# Designing a minibinder against an Asgard exosome protein

A tyrosine in a loop near the C-terminus marked the binding site on this target, an exosome protein from the Asgard group, or possibly one domain of it. Nearby lay strands, lysine-rich loops and an N-terminal helix. All structures and binding outcomes described here were computed, and none was tested by experiment.

Target sequence: MELDYLSNKNKTFRLKEITFSCSVHSTEDLKKVKTAILHLIPENLRENAETESTKMTGHAGNPIHLLELTVSKKKILNDVLAHLAKKMEEFDKEFLYRTLDNRISKDNLLYFRVNKQDAFNEVLRIENEDNAIRVIIKFIVYKSEPNQIRNALEEYGIIKKG

Starting binder sequence: NSVEEEQKEFLKDMLDDYYENGDDDDLSPEAEAIIAFMYKLVKTYPLSEEEIDLMIQMLFLVLDGEVTEEELEEYKKILKEIEKAN

Structure prediction before any mutation:
């Protein structure tokens, strides 16, 4: 049995989901953090987006909420990726490109952070500090190949070789 | 574990994830039938490394919706040949 039965199609890679995750400290306004997260997806998807809130304990034992939005349907994923690609500045795309190897886990998760206050103001900027919205992109990979995720991210337009 | 067993587990995990999470509600009945057929084969037969590899590639294409009705009919024929061979 040979792969040529697939009409020269070779697919070993799938975008599975995108998660936006942010810690909300007791002194913060949960609704504002939710708004910041929603600004990372296209406006027409925001009304029906369902965020999940989980009560947690922070590093110092203080109560916090973890606010998450996960998108996994292929049509929605494409729209979200296009939104991120449109909103990201050239400098940040180049920064992600240069630092990509440090952002991909062995479980094929890509991590980066977006500034929380900027997101609330509808500005998408890469953040290096912990108090940020985490963007987590999950891939399913069969027979991993070099640069597979890098090439996909370039095609999506969220990273760019400088 | 053998390469064959690891690949079979990968295929089973993809199929299990599809049924548990329902990540594509837009699949045609024909595409869904292909996925169900693969699930049956994986659960019923030992399958060779080449057969498992082919089924994994099919599953990626079907789940991403990158297949025509004609291609789905070809996949159905291929899966029937795999069934006969086992």
């Amino acid at each position: 049995m040979e792969l040529d039965y697939l009409s020269n199609k070779n697919k070993t890679f799938r975008l599975k989901e995108i998660t936006f995750s942010c810690s909300v400290h007791s002194t913060e306004d949960l609704k504002k953090v939710k708004t910041a997260i929603l600004h990372l997806i296209p406006e027409n998807l925001r009304e029906n987006a369902e965020t999940e809130s989980t009560k947690m304990t922070g590093h110092a034992g203080n109560p916090i909420h973890l606010l998450e939005l996960t998108v996994s349907k292929k049509k929605i994923l494409n729209d979200v990726l296009a939104h991120l690609a449109k909103k990201m500045e050239e400098f940040d795309k180049e920064f992600l490109y240069r630092t990509l190897d440090n952002r991909i886990s062995k479980d094929n998760l890509l991590y980066f952070r977006v500034n929380k206050q900027d997101a609330f103001n509808e500005v998408l900027r890469i953040e290096n500090e912990d108090n940020a919205i985490r963007v987590i992109i999950k891939f399913i990979v069969y027979k991993s190949e070099p640069n597979q995720i890098r090439n996909a991210l370039e095609e999506y337009g969220i990273i760019k070789k400088g | 574990n053998s390469v064959e067993e690891e690949q079979k587990e990968f295929l089973k995990d993809m199929l299990d994830d599809y049924y548990e999470n329902g990540d594509d509600d837009d699949l045609s009945p024909e595409a869904e039938a292909i996925i169900a057929f693969m699930y049956k084969l994986v659960k019923t037969y030992p399958l060779s490394e080449e057969e498992i590899d082919l089924m994994i590639q099919m599953l990626f294409l079907v789940l991403d919706g990158e297949v025509t009705e004609e291609e789905l009919e070809e996949y159905k024929k291929i899966l029937k040949e795999i069934e006969k061979a086992n």

The 86-residue binder faced the target mainly with helices 1 and 3. Every substitution was made in the binder, and each variant was compared with the parent sequence, the best design up to that point.

## p.Gln57Ser

This substitution in helix 3 gave a predicted gain in binding. Glutamine had rested against target Leu3 and Leu6, whereas serine hydrogen-bonded to the backbone of target Lys11. A short polar side chain may have let the helix settle closer to that loop. Ser57 was carried forward.

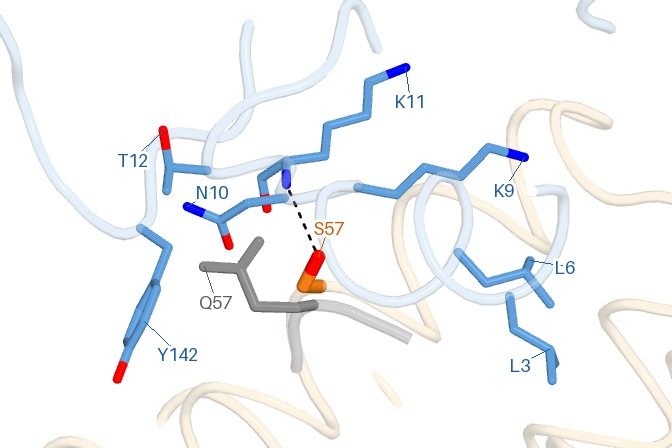
The p.Gln57Ser site, with the old side chain gray, the new one orange, and target residues including Leu3, Leu6 and Lys11 blue. The close-ups each come from a single predicted structure, whose polar contacts are dashed; the text goes by what most predictions agree on, which may be fewer bonds.

## p.Glu70Arg

Reversing this charge in helix 4 left predicted binding about the same. Neither side chain made lasting contact with the target, and the parent sequence stood.

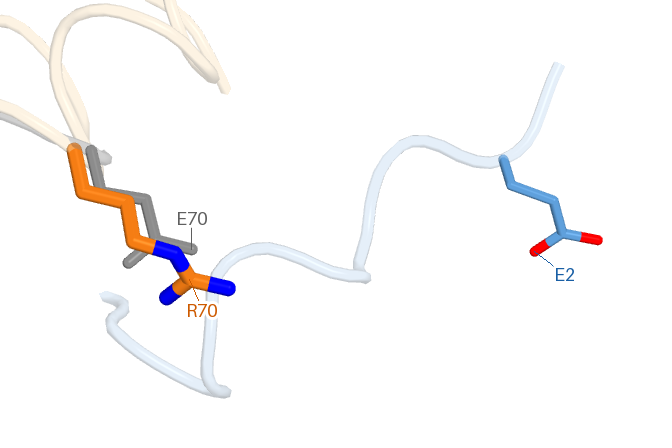
The p.Glu70Arg site with target Glu2.

## p.Gln7Val + p.Phe10Ile + p.Ser57Asp + p.Leu63Tyr

The calculation strongly disfavored this variant, which was discarded. In the parent sequence, Gln7 and Phe10 had engaged target Tyr142, Ser57 the target's Lys11 backbone, and Leu63 target Arg14. No reliable binding arrangement emerged afterward, and no single substitution could be blamed.

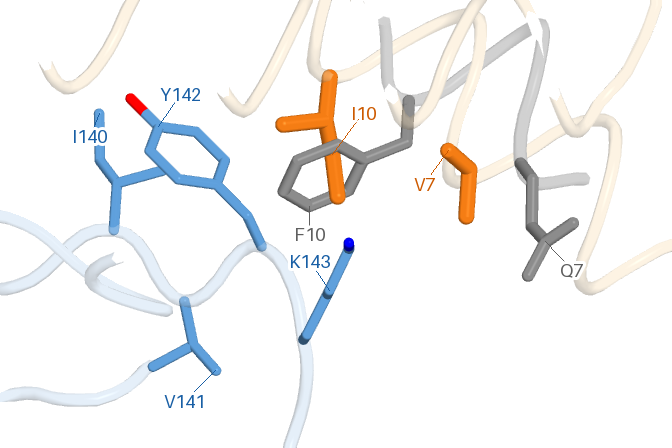
The p.Phe10Ile and p.Gln7Val sites with target Ile140, Val141, Tyr142 and Lys143.

## p.Leu61Phe

An aromatic ring at this helix 3 position was predicted to make little difference. It kept leucine's contacts with target Lys9 and Lys11 and reached target Asn10, but binder Glu66 and Glu71 lost their hold on target Lys9. These effects may have canceled out. Leucine stayed.

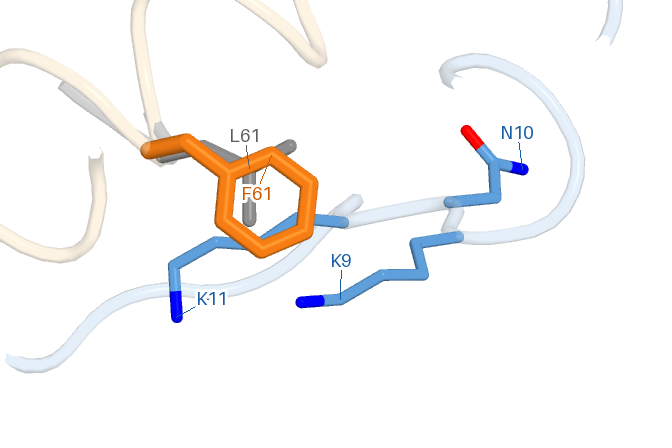
The p.Leu61Phe site with target Lys9, Asn10 and Lys11.

## p.Met14Gln

This helix 1 variant was predicted to bind more tightly. Methionine had lain against target Ile140, which glutamine only grazed, while binder Glu66 gained contact with target Lys11. The contacts did not clearly explain the improvement. Gln14 joined the parent sequence.

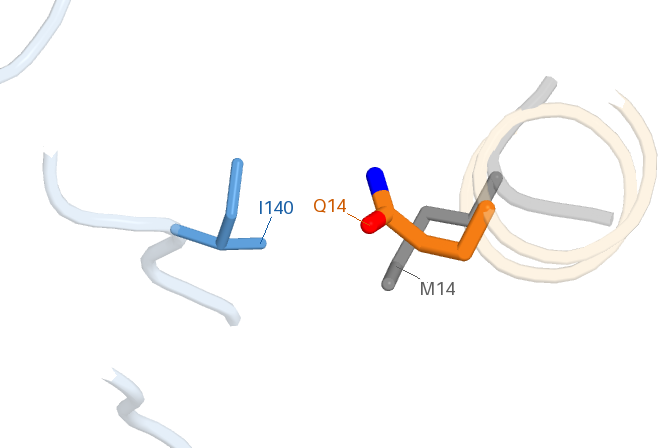
The p.Met14Gln site with target Ile140.

## p.Glu49Arg

The calculation was indifferent to this charge reversal in helix 3. Glutamate's salt bridge to target Lys143 disappeared and arginine found no stable partner, suggesting that the bridge had contributed little. The substitution was not kept.

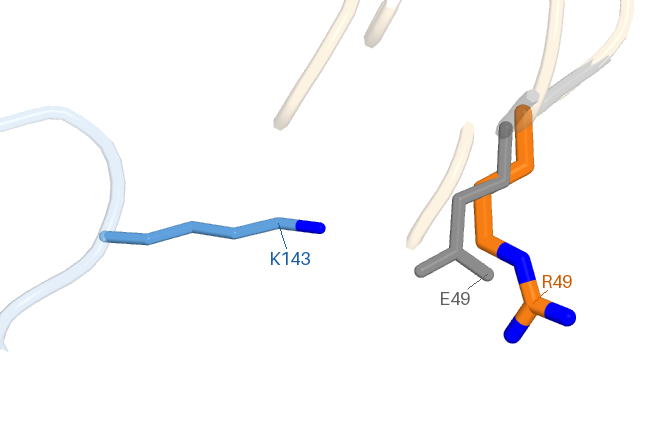
The p.Glu49Arg site with target Lys143.

## p.Gln7Lys + p.Asp25Leu + p.Ile56Val + p.Leu61Glu

Together these substitutions were predicted to improve binding. In helix 1, Lys7 stayed against target Tyr142, although it lost glutamine's hydrogen bond and approached the like charge of target Lys143. Leu25 reached target Ser72, where aspartate had lacked a partner. In helix 3, Val56 preserved the contact with target Tyr142, and Glu61 formed a salt bridge to target Lys9.

An acid plausibly suited that lysine-rich loop better than leucine or phenylalanine, but its contribution was not isolated. All four were carried forward.

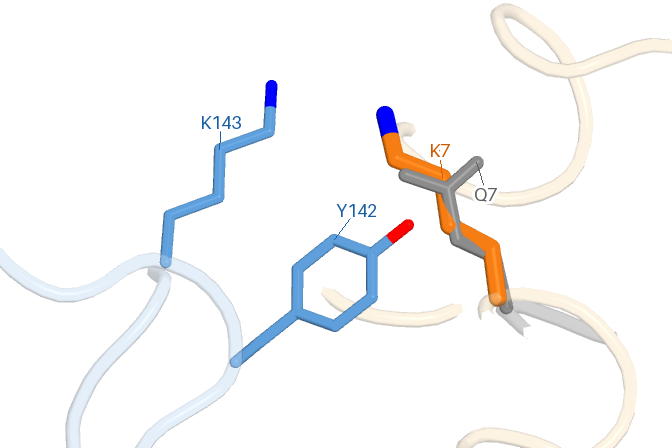
The p.Gln7Lys site with target Tyr142 and Lys143.

## p.Val56Trp

A large predicted loss followed this substitution. Tryptophan touched target Ile140 as well as Tyr142, but binder Asp53 lost its salt bridge to target Lys143, and binder Ser57 its contact with target Asn10. The bulky ring probably displaced helix 3 from a position that isoleucine and valine had both allowed. Valine was retained.

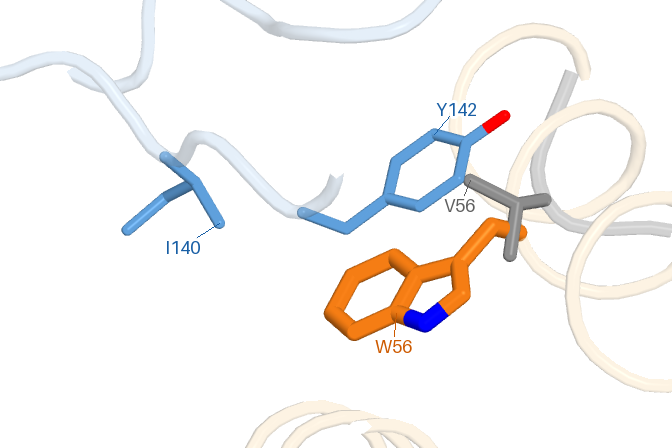
The p.Val56Trp site with target Ile140 and Tyr142.

## p.Asp17Glu + p.Leu63Glu + p.Asp64Tyr + p.Ile78Trp

This combination was predicted to bind far more weakly and was dropped. Glu17 kept the salt bridge to target Lys16, Glu63 paired with target Arg14 and Lys74, and Trp78 spread across the target's N-terminal helix. Tyr64 hydrogen-bonded to the backbone of target Leu15 but gave up aspartate's salt bridges to target Lys11, Arg14 and Lys74.

Removing an acid from that basic cluster may have been costly, although binder Phe60 also lost contact with target Ile140, and the causes could not be separated.

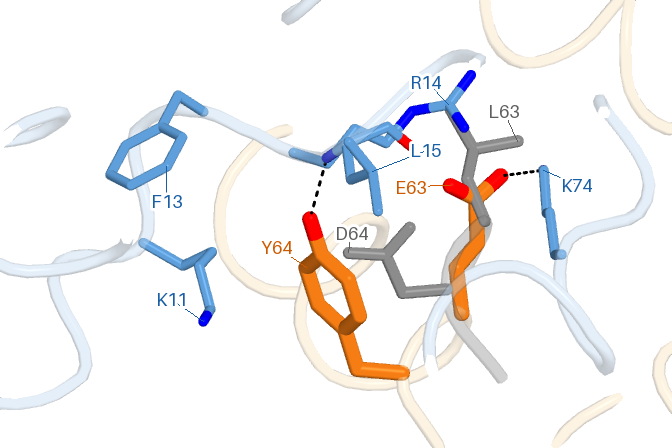
The p.Asp64Tyr and p.Leu63Glu sites with target Lys11, Arg14, Leu15 and Lys74.

## p.Ile78Val

Predicted binding was essentially unchanged by this trimming in helix 4. Both side chains lay against target Leu6, so the extra methyl group seemed dispensable. The parent sequence kept isoleucine.

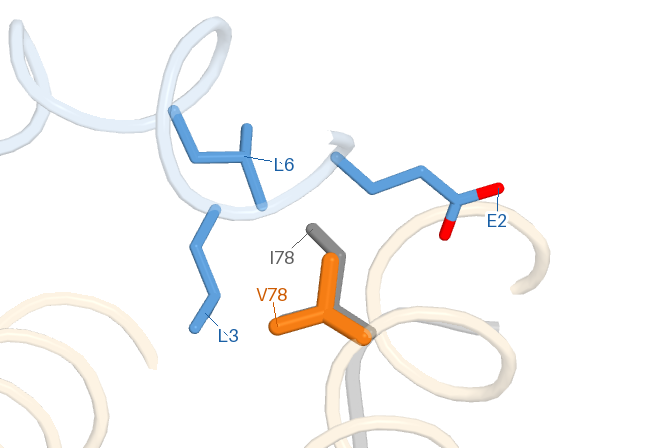
The p.Ile78Val site with target Glu2, Leu3 and Leu6.

## p.Glu51Asp + p.Asp64Glu + p.Glu74Lys + p.Ile82Val

These substitutions were predicted to impair binding and were not adopted. Asp51 and Val82 lost faint contacts with target Leu3. Binder Lys74 touched target Tyr5, replacing a glutamate that had sat near the like charge of target Glu2. Glu64 still paired with target Lys11 and Lys74, but no longer with Arg14. Side-chain length may therefore have mattered at binder position 64, although the other substitutions left this uncertain.

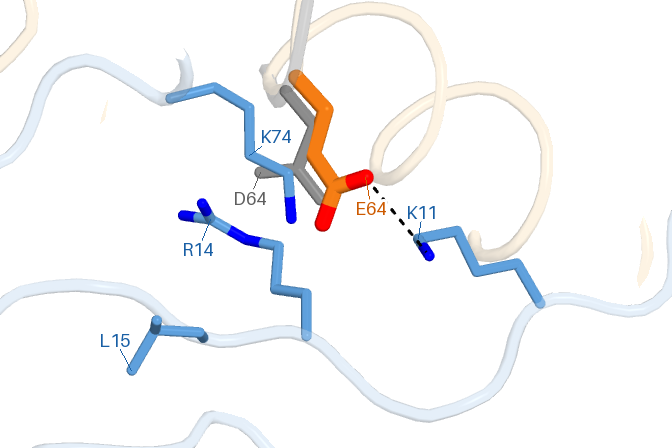
The p.Asp64Glu site with target Lys11, Arg14 and Lys74.

## p.Phe60Ala

Alanine at this helix 3 position brought a large predicted loss. The phenyl ring had spanned target Lys11, Thr12, Phe13, Arg14, Ile140 and Tyr142, joining segments far apart in sequence. A methyl group presumably could not fill that space, and the complex could no longer be modeled with confidence. Phe60 stayed.

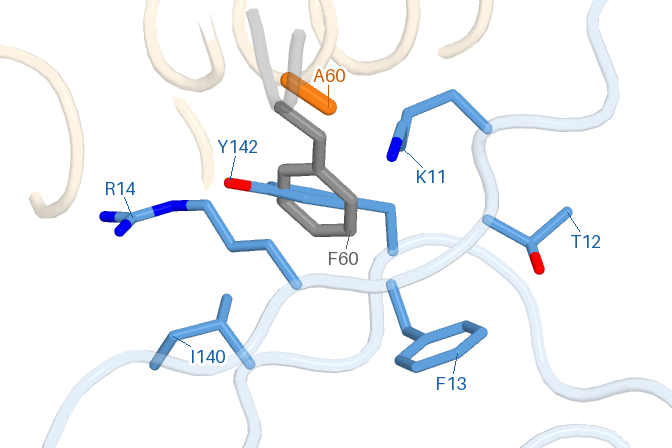
The p.Phe60Ala site with target Lys11 through Arg14, Ile140 and Tyr142.

## p.Asp17Arg + p.Asp24Gly + p.Asp53Asn + p.Leu54Phe

This variant was heavily disfavored by the calculation and set aside. Asp17 had paired with target Lys16, and Asp24 had brushed target Ser72 and Lys73. Asp53 had engaged target Tyr142 and Lys143, while Leu54 had touched target Leu3. The variant had no dependable docked structure. Stripping acids from a face opposite so many lysines was a plausible but unproven cause.

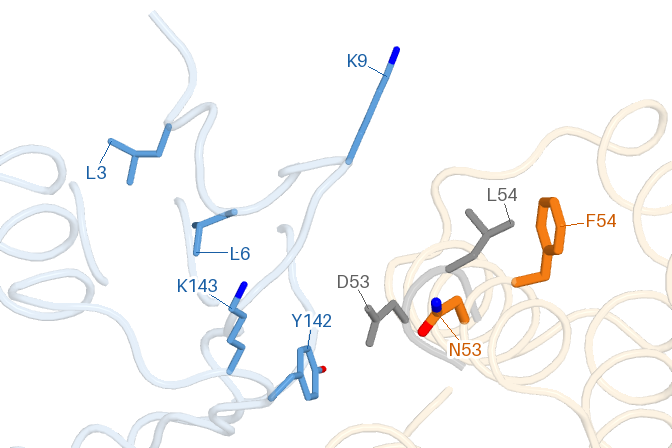
The p.Asp53Asn and p.Leu54Phe sites with target Leu3, Leu6, Lys9, Tyr142 and Lys143.

## p.Phe10Met

Methionine at this helix 1 position was predicted to bind more weakly. Phenylalanine had covered target Ile140, Val141 and Tyr142, whereas methionine reached only the tyrosine. A broad, rigid ring apparently fitted this patch better than a flexible chain, and Phe10 remained.

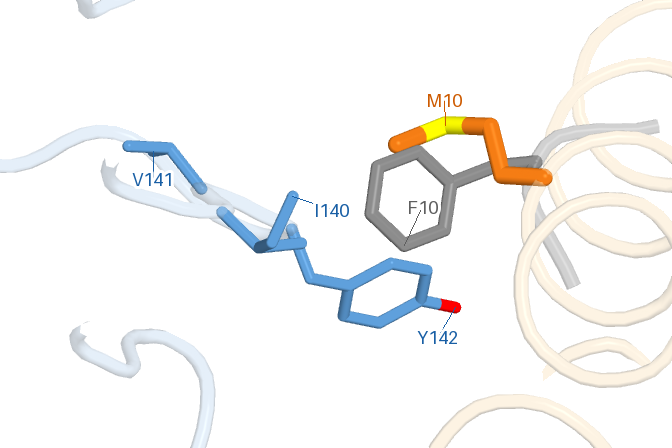
The p.Phe10Met site with target Ile140, Val141 and Tyr142.

## p.Phe60Glu

Glutamate was predicted to impair binding severely. The ring's broad contacts gave way to a complex that could not be reliably placed. Despite target Lys11 and Arg14 nearby, this site seemed to need nonpolar bulk, which neither glutamate nor alanine supplied. The parent sequence was retained.

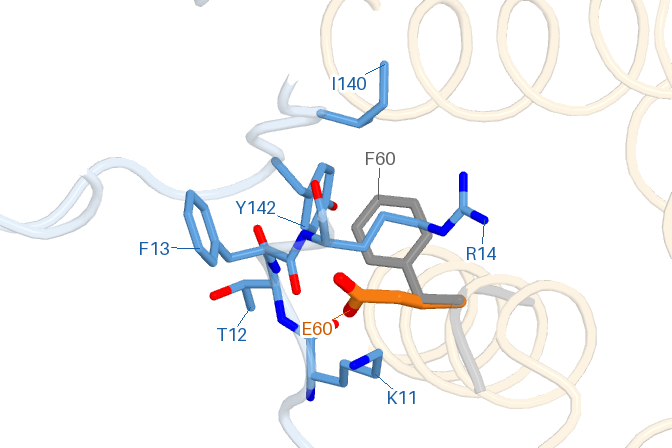
The p.Phe60Glu variant laid onto the parent sequence's pose, with target Lys11 through Arg14, Ile140 and Tyr142.

## The resulting design

The best design carried p.Gln7Lys + p.Met14Gln + p.Asp25Leu + p.Ile56Val + p.Gln57Ser + p.Leu61Glu. It had a confidently modeled interface and a large predicted gain over the starting binder.

Final binder sequence: NSVEEEKKEFLKDQLDDYYENGDDLDLSPEAEAIIAFMYKLVKTYPLSEEEIDLMVSMLFEVLDGEVTEEELEEYKKILKEIEKAN

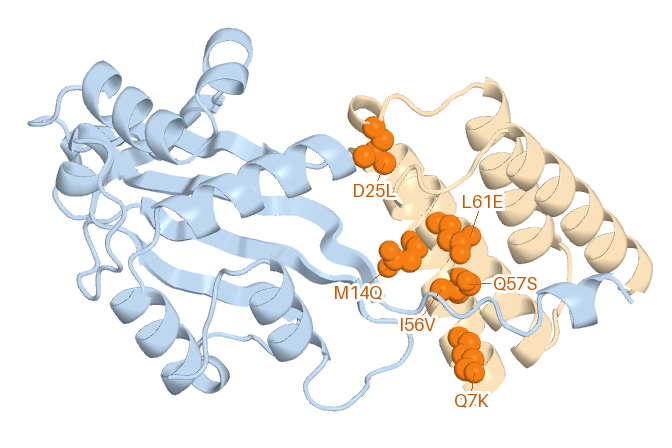
The whole final complex, with the target pale blue, the binder pale orange, and side chains that differ from the start as orange spheres.

## What the target wants from a binder

The predictions favored an aromatic core: binder Phe60 between the target's Lys11–Arg14 stretch and Tyr142, with binder Phe10 over target Ile140–Tyr142. Beside it, they favored a compact aliphatic side chain at binder position 56, a small hydrogen-bonding serine at 57, and glutamine over methionine at 14.

Around this core, the favored designs matched basic target residues with acids. Binder Asp64 met target Lys11, Arg14 and Lys74, while binder Asp17, Asp53 and Glu61 met target Lys16, Lys143 and Lys9, respectively. Evidence for these pairings came only from combined substitutions. Binder positions 49 and 70 tolerated charge reversal.

The calculations argued against replacing either phenylalanine with the smaller or charged residues tried, against crowding position 56 and, less certainly, against disturbing the acids that faced the target's basic clusters.